User: The target is a double-stranded DNA-binding domain protein from Candidatus Micrarchaeota.

Target sequence: MSEEEELEQIKKKKLEAKKANEQLKATLRVALEEGAYNRIMNVAVANEELYLTAAKNVLVYYKRTGRKMNEVDLLSLLRAIKEQTETKTTITFHKK

Starting minibinder: SSLSASTMALALPILQQAAIREIRNGASKEKADEYLELSKSVAAQILEKGTKSQRKEARKLVRDFKKEVKKLKKENKFNKNN

Co-folded model of the target and the binder:
Amino acid sequence: MSEEEELEQIKKKKLEAKKANEQLKATLRVALEEGAYNRIMNVAVANEELYLTAAKNVLVYYKRTGRKMNEVDLLSLLRAIKEQTETKTTITFHKK
Amino acid sequence: SSLSASTMALALPILQQAAIREIRNGASKEKADEYLELSKSVAAQILEKGTKSQRKEARKLVRDFKKEVKKLKKENKFNKNN
Repeated sequence: MSEEEELEQIKKKKLEAKKANEQLKATLRVALEEGAYNRIMNVAVANEELYLTAAKNVLVYYKRTGRKMNEVDLLSLLRAIKEQTETKTTITFHKK
Repeated sequence: SSLSASTMALALPILQQAAIREIRNGASKEKADEYLELSKSVAAQILEKGTKSQRKEARKLVRDFKKEVKKLKKENKFNKNN
């Protein structure tokens, strides 16, 4: 594979990731009330791992219930994820 | 990545349901077209990068969705003339 082909492949992968992120944002706009959407977009800037985990849980909630999550429910979800992540990290480190 | 494909597998039916809802309402043709294009793009990613099980489900969802949209367009054509 030539150097030009490697660069083109890297650019293509970057564009695909950007497109996937925009598609996720559009889906979250369907699944979230406006205040919750603004909140999770702020999370996306500050903490990508928390964002992606929260986003997946939001979509599961919407698929299961047909209801948009509001900001209060999203904040409760974010707290729960943080507690689970901190507990998992502590438990995994000490037990393994 | 597999995590991205998993998230897109959750997104696909949500976007399809939103598109169907907009088509049934008739008031937001532009919004329905937006969701139709988004669902096609999401399905393509699942078909390219998903697991065998995810790709199989995505193919079923796409087939069922196309059939439902075609049906709704025929119904709207008759209703527009009234």

All structures and binding effects here are computed predictions, untested by experiment.

The first variant combines M8Y and F65A. Binder M8 grazes target A20, Q23 and L24, while F65, in helix 3, has no steady contact. What's the verdict?

Model: Favourable: predicted binding improves, and this becomes the incumbent. Y8 hydrogen-bonds to target Q23, while A65 stays off the interface. Binder L15 gains packing on target A26, and L38 on Q23. Binder Q45 loses its hydrogen bond to Q23, and binder E48 no longer sits near the like-charged target E16. Better packing and less repulsion may help, but neither substitution can be credited alone.

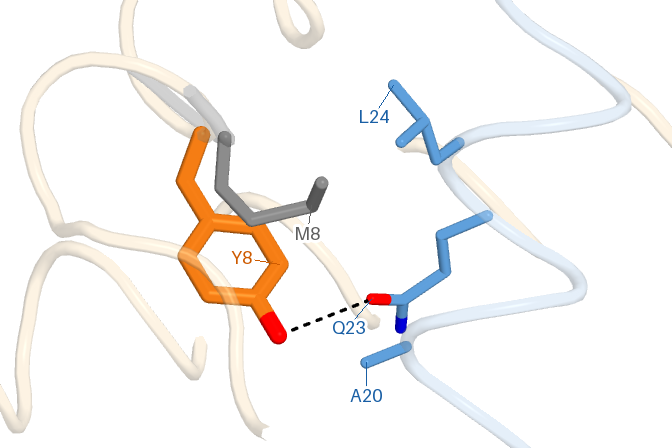
M8Y beside target A20, Q23 and L24, with the old side chain gray, the new one orange and target residues blue. Each close-up shows one of several predicted models, with close polar atoms joined by dashes; some don't hold up in repeat predictions, and the text doesn't count them.

User: Binder S2, in the opening loop, and A5, in helix 1, make no lasting target contact. How does S2V with A5I bind compared with the incumbent?

Model: It is predicted to bind more tightly, so both carry forward. V2 packs against target E16, perhaps covering the hydrocarbon part of that side chain. I5 makes no steady contact, though an indirect contribution remains possible.

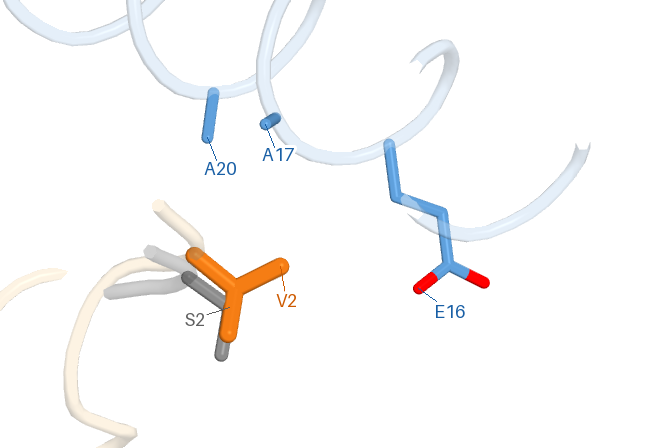
S2V with target E16, A17 and A20.

User: Next come V2I and T7Q. Binder V2 rests on target E16, and T7 brushes L24, K56 and L59. Summarise the consequence.

Model: Greatly reduced binding is predicted. No reliable bound arrangement emerges, so contacts cannot explain it. One possibility is that the longer, polar glutamine fits poorly beside the target's leucines.

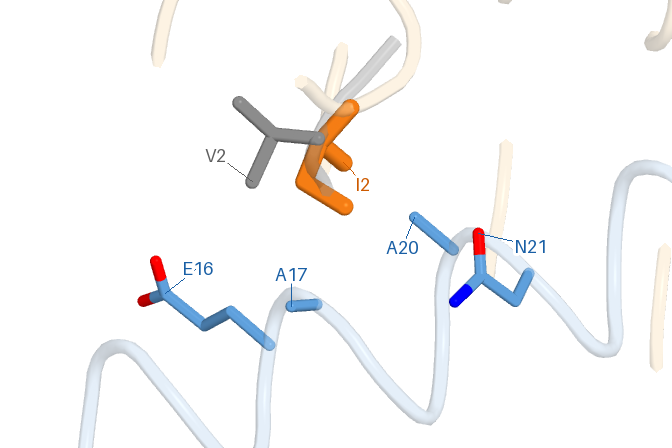
V2I with target E16, A17, A20 and N21.

User: True or false: T7W with R21D changes binding very little. Binder T7 has those same light contacts, and R21 skims target V30 and Y62.

Model: False; predicted binding deteriorates sharply. W7 lies against target L24, L52, A55, K56 and L59, but D21 has no steady partner, and binder S6 loses its hydrogen bond to K56. The bulky ring may disturb its neighbours, or the shorter, negative aspartate may be costly. Added contact alone does not guarantee improvement.

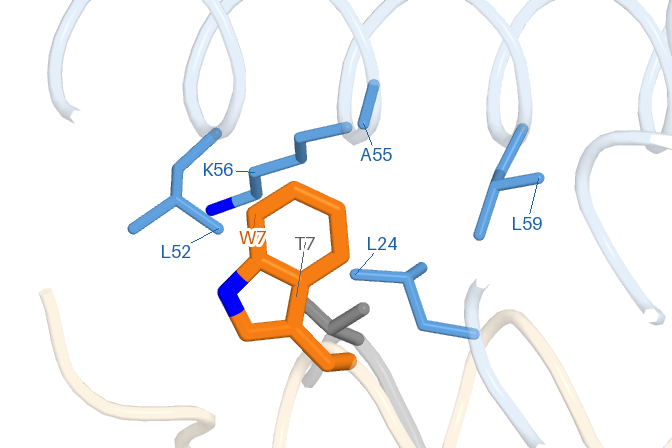
T7W with target L24, L52, A55, K56 and L59.

User: I need a binder at least as good as the incumbent. Does V2H with I14F clear that bar? Binder V2 touches target E16, and I14 nestles among T27, V30, L59 and Y62.

Model: No, it is predicted to fall far short, and its placement on the target is uncertain. A rigid phenyl ring may overfill the space isoleucine occupies, although H2 could also be responsible.

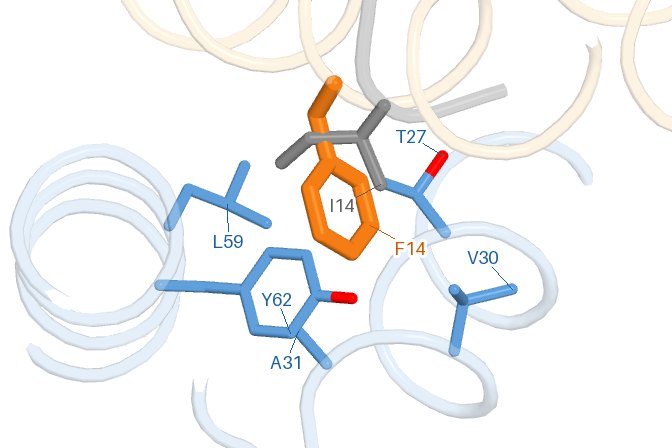
I14F with target T27, V30, A31, L59 and Y62.

User: In helix 1, binder S6 hydrogen-bonds to target K56, and A11 touches T27. Which way does binding move with S6E and A11I?

Model: Upward: modelled binding improves, making this the incumbent. E6 lies along target K56 and forms a salt bridge with it. I11 reaches L24 and L59 as well as T27, while binder L10 loses contact with K56. Isoleucine plausibly fills hydrophobic space that alanine leaves empty, and glutamate complements the lysine, though their shares cannot be separated.

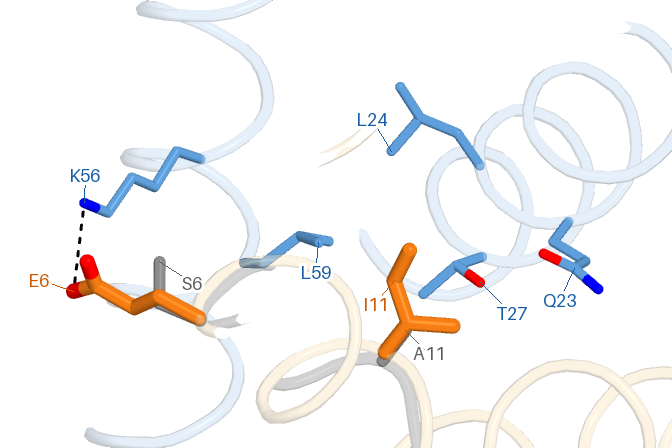
A11I and S6E with target Q23, L24, T27, K56 and L59.

User: What's the verdict on I11Y with Q45M? Binder I11 sits against target L24, T27 and L59, while Q45, in helix 2, now touches and hydrogen-bonds to E16.

Model: Unfavourable, with much weaker predicted binding and no dependable model of the complex. Tyrosine may be too large for position 11, and methionine cannot replace glutamine as a hydrogen-bond donor.

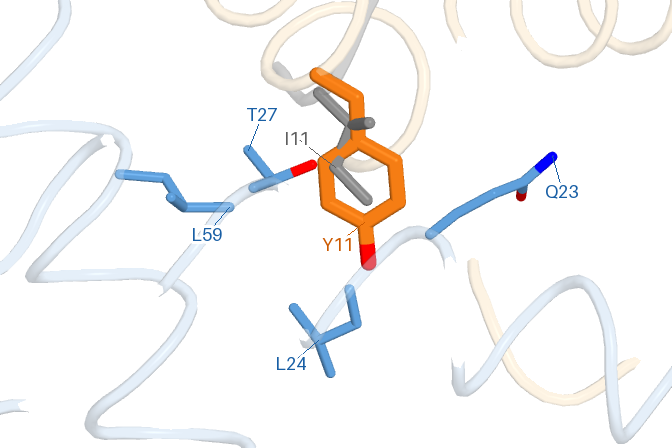
I11Y, from the variant with Q45M, beside target Q23, L24, T27 and L59.

User: Now I11Y is paired with L38Q, replacing a helix 2 leucine that leans on target Q23. How does this compare with the incumbent?

Model: It is expected to bind far more weakly, again without a trustworthy placement. Binder Q45 is retained here, so suspicion shifts toward the shared tyrosine, though losing leucine's nonpolar surface could also hurt.

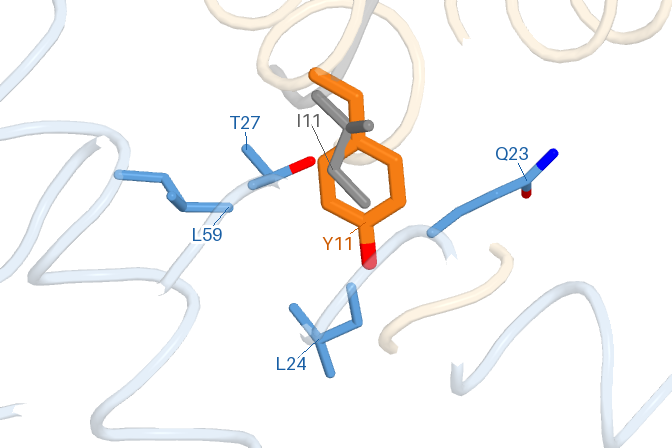
I11Y, from the variant with L38Q, beside target Q23, L24, T27 and L59.

User: Summarise the consequence of I11Y with R21V. In the incumbent, binder R21 hydrogen-bonds to target Y62.

Model: Sharply reduced binding is predicted, with the bound arrangement unresolved. Valine cannot make that hydrogen bond. Still, I11Y fares badly with three different partners, which suggests that its ring does not fit among target L24, T27 and L59, although it never appears alone.

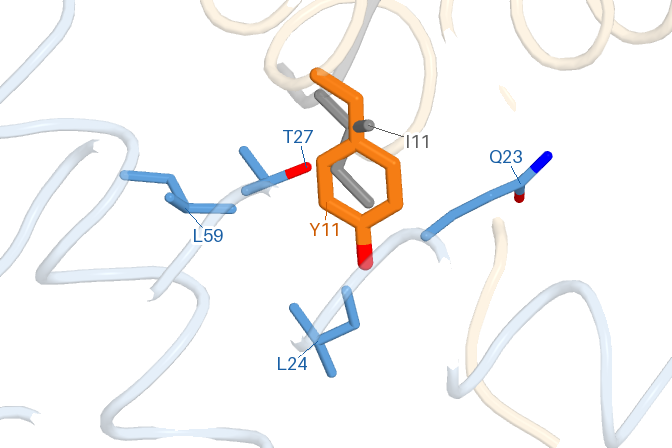
I11Y, from the variant with R21V, beside target Q23, L24, T27 and L59.

User: Binder L10 covers target L59 and V60, and L38 meets Q23. True or false: L10K with L38I makes little difference.

Model: False; computed binding deteriorates greatly. K10 keeps V60 but loses L59, I38 still meets Q23, and binder K49 loses its salt bridge to target E16. Lysine probably suits this hydrophobic patch poorly, especially with the positive target K56 and K63 nearby.

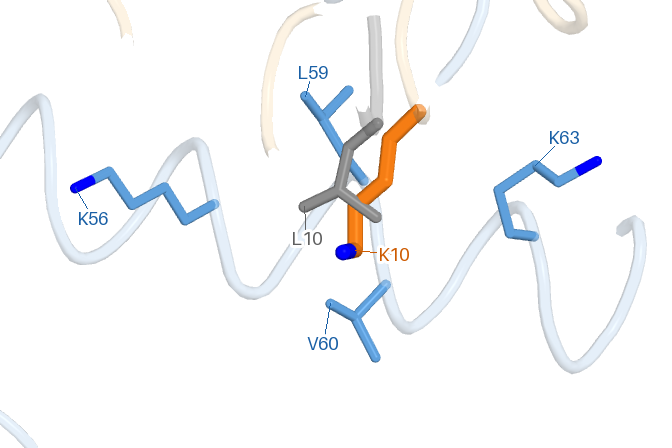
L10K with target K56, L59, V60 and K63.

User: Does Y8W with L15F at least match the incumbent? Binder Y8 by now only grazes target A20 and Q23, while L15 lies on A26 and T27.

Model: No, the prediction falls well short and offers no credible docking. Both substitutions add bulk to helix 1 and might hinder its close approach to the target, but there are no contacts to confirm that.

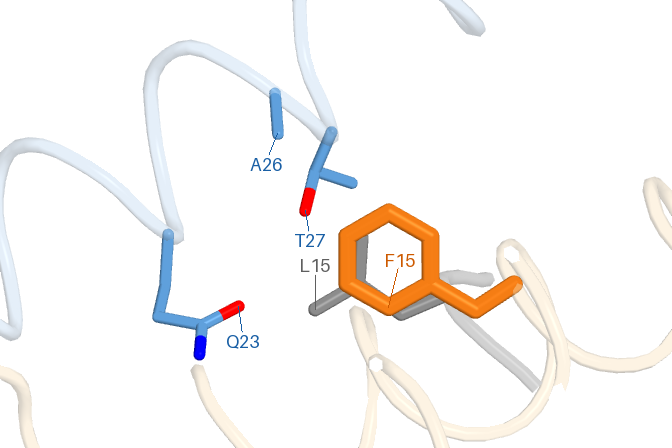
L15F, from the variant with Y8W, beside target Q23, A26 and T27.

User: Which direction does binding take with L10E and R21S? Binder L10 contacts target L59 and V60, and R21 bonds to Y62.

Model: Downward, and steeply, in the prediction. E10 touches L59 and gains a salt bridge to target K63 but gives up V60, while S21 has no steady contact. Variants with either charge at position 10 fare badly, suggesting that leucine's hydrophobic cover matters more than a charge pair. The lost Y62 bond may contribute too.

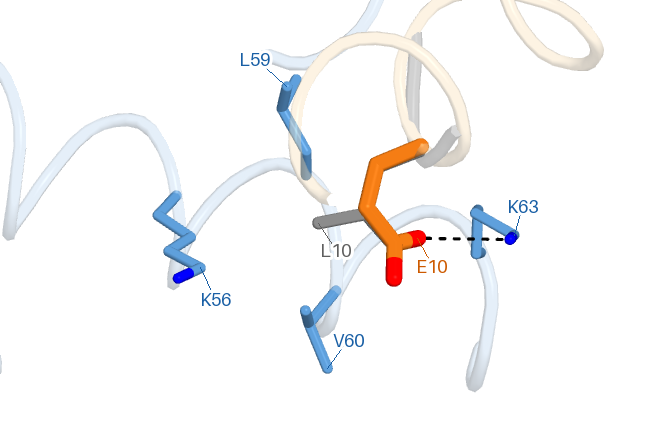
L10E with target K56, L59, V60 and K63.

User: What's the verdict on I14S with L38Q? Binder I14 spans target T27, V30, L59 and Y62, and L38 rests on Q23.

Model: Unfavourable: predicted binding is much weaker. S14 retains only Y62, and Q38 scarcely reaches Q23. Binder Q17 picks up contact with Y62, apparently without compensating. Small, polar serine probably leaves the hydrophobic centre underfilled. Together with the I14F variant, this hints that position 14 needs a medium-sized nonpolar side chain.

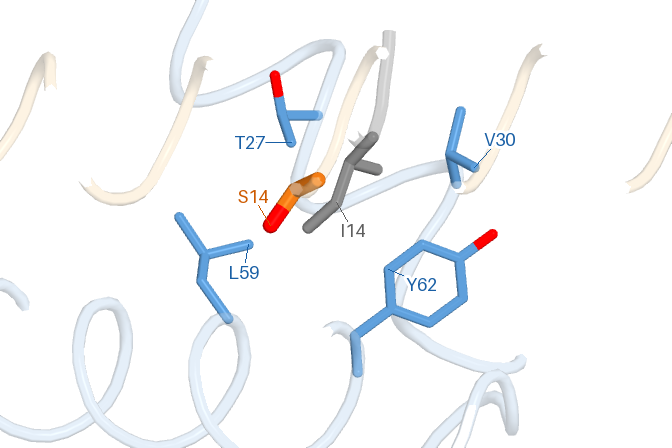
I14S with target T27, V30, L59 and Y62.

User: How does L15F with K49D compare with the incumbent? Binder L15 contacts target A26 and T27, and K49, in helix 2, forms a salt bridge with E16.

Model: It binds far more weakly in the model. F15 keeps leucine's partners, but D49 has none, and binder L38 loses target Q23. Aspartate cannot pair with the negative E16, a likely cost. The phenyl ring may also displace L38, and both variants carrying it fare poorly.

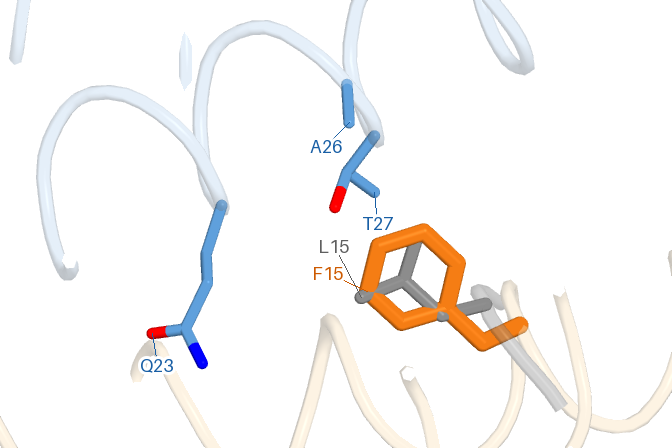
L15F, from the variant with K49D, beside target Q23, A26 and T27.

User: Summarise the consequence of A18M with K49R. Binder A18 sits against target V30, and K49 pairs with E16.

Model: Strongly reduced binding is predicted. M18 reaches target A26 as well as V30, but binder L15 loses A26 and binder Y35 loses V30, so methionine may be crowding them out. R49 keeps the positive charge yet forms no steady salt bridge, suggesting that side-chain geometry matters too.

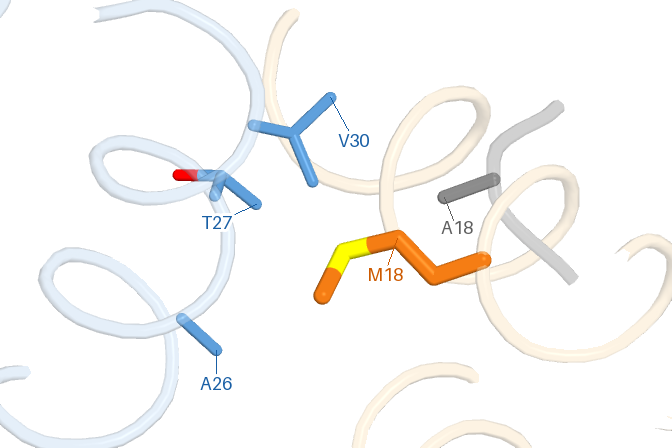
A18M with target A26, T27 and V30.

User: Binder S1 has no stable contact, while E6 lies along target K56 in a salt bridge. True or false: S1L with E6W changes binding very little.

Model: True: predicted binding is about the same, and the incumbent stays. L1 meets target N21, E48 and L52, while W6 lies against K56 and V60. The added packing may offset the lost salt bridge, so that charge pair appears replaceable.

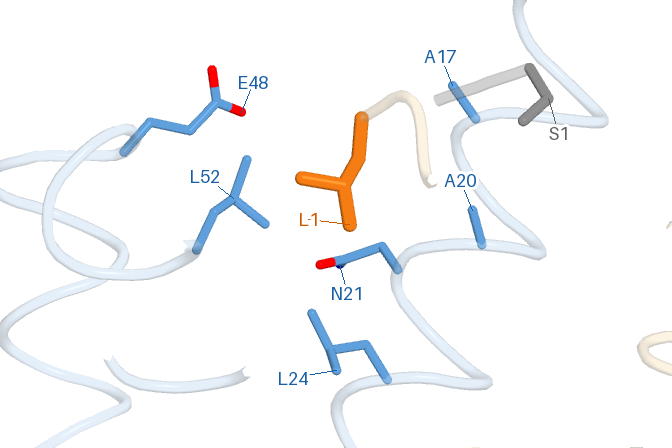
S1L with target A17, A20, N21, L24, E48 and L52, the old binder superimposed on the new pose.

User: Which design is best overall, and what does this target want?

Model: The best carries S2V, A5I, S6E, M8Y, A11I and F65A. It is predicted to bind far better than the start, with a confidently modelled interface.

Final sequence: SVLSIETYALILPILQQAAIREIRNGASKEKADEYLELSKSVAAQILEKGTKSQRKEARKLVRDAKKEVKKLKKENKFNKNN

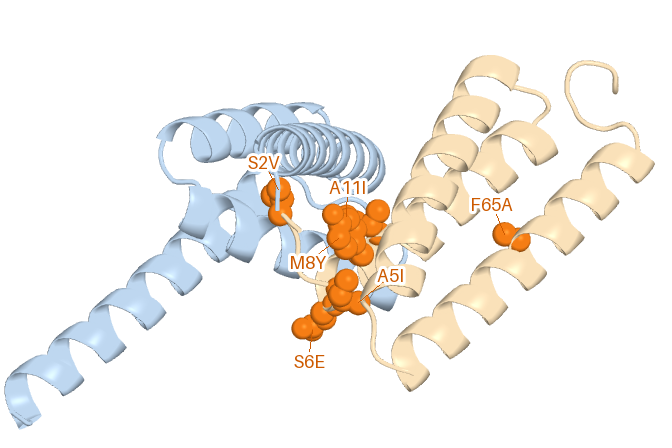
The final complex, with the target pale blue, the binder pale orange and side chains changed from the start as orange spheres.

The predictions favour medium-sized aliphatic side chains along binder helix 1. L10 covers target L59 and V60, I11 meets L24, T27 and L59, I14 spans T27, V30, L59 and Y62, and L15 lies on A26 and T27. A small residue at 18 seems to leave room for binder Y35 to share target V30. Binder L3 adds packing on target A20 and L24, and binder L38 and V42 on Q23.

Around this core, they favour matched polar partners: binder R21 for target Y62, and binder Q45 and K49 for target E16. Position 6 can meet target K56 with glutamate or, at least alongside S1L, tryptophan.

Since substitutions come in pairs, individual blame is tentative. Still, the predictions argue against aromatic rings at binder positions 11, 14 and 15, charge at 10, serine at 14, glutamine at 38, extra bulk at 7 or 18, and replacing R21 or K49.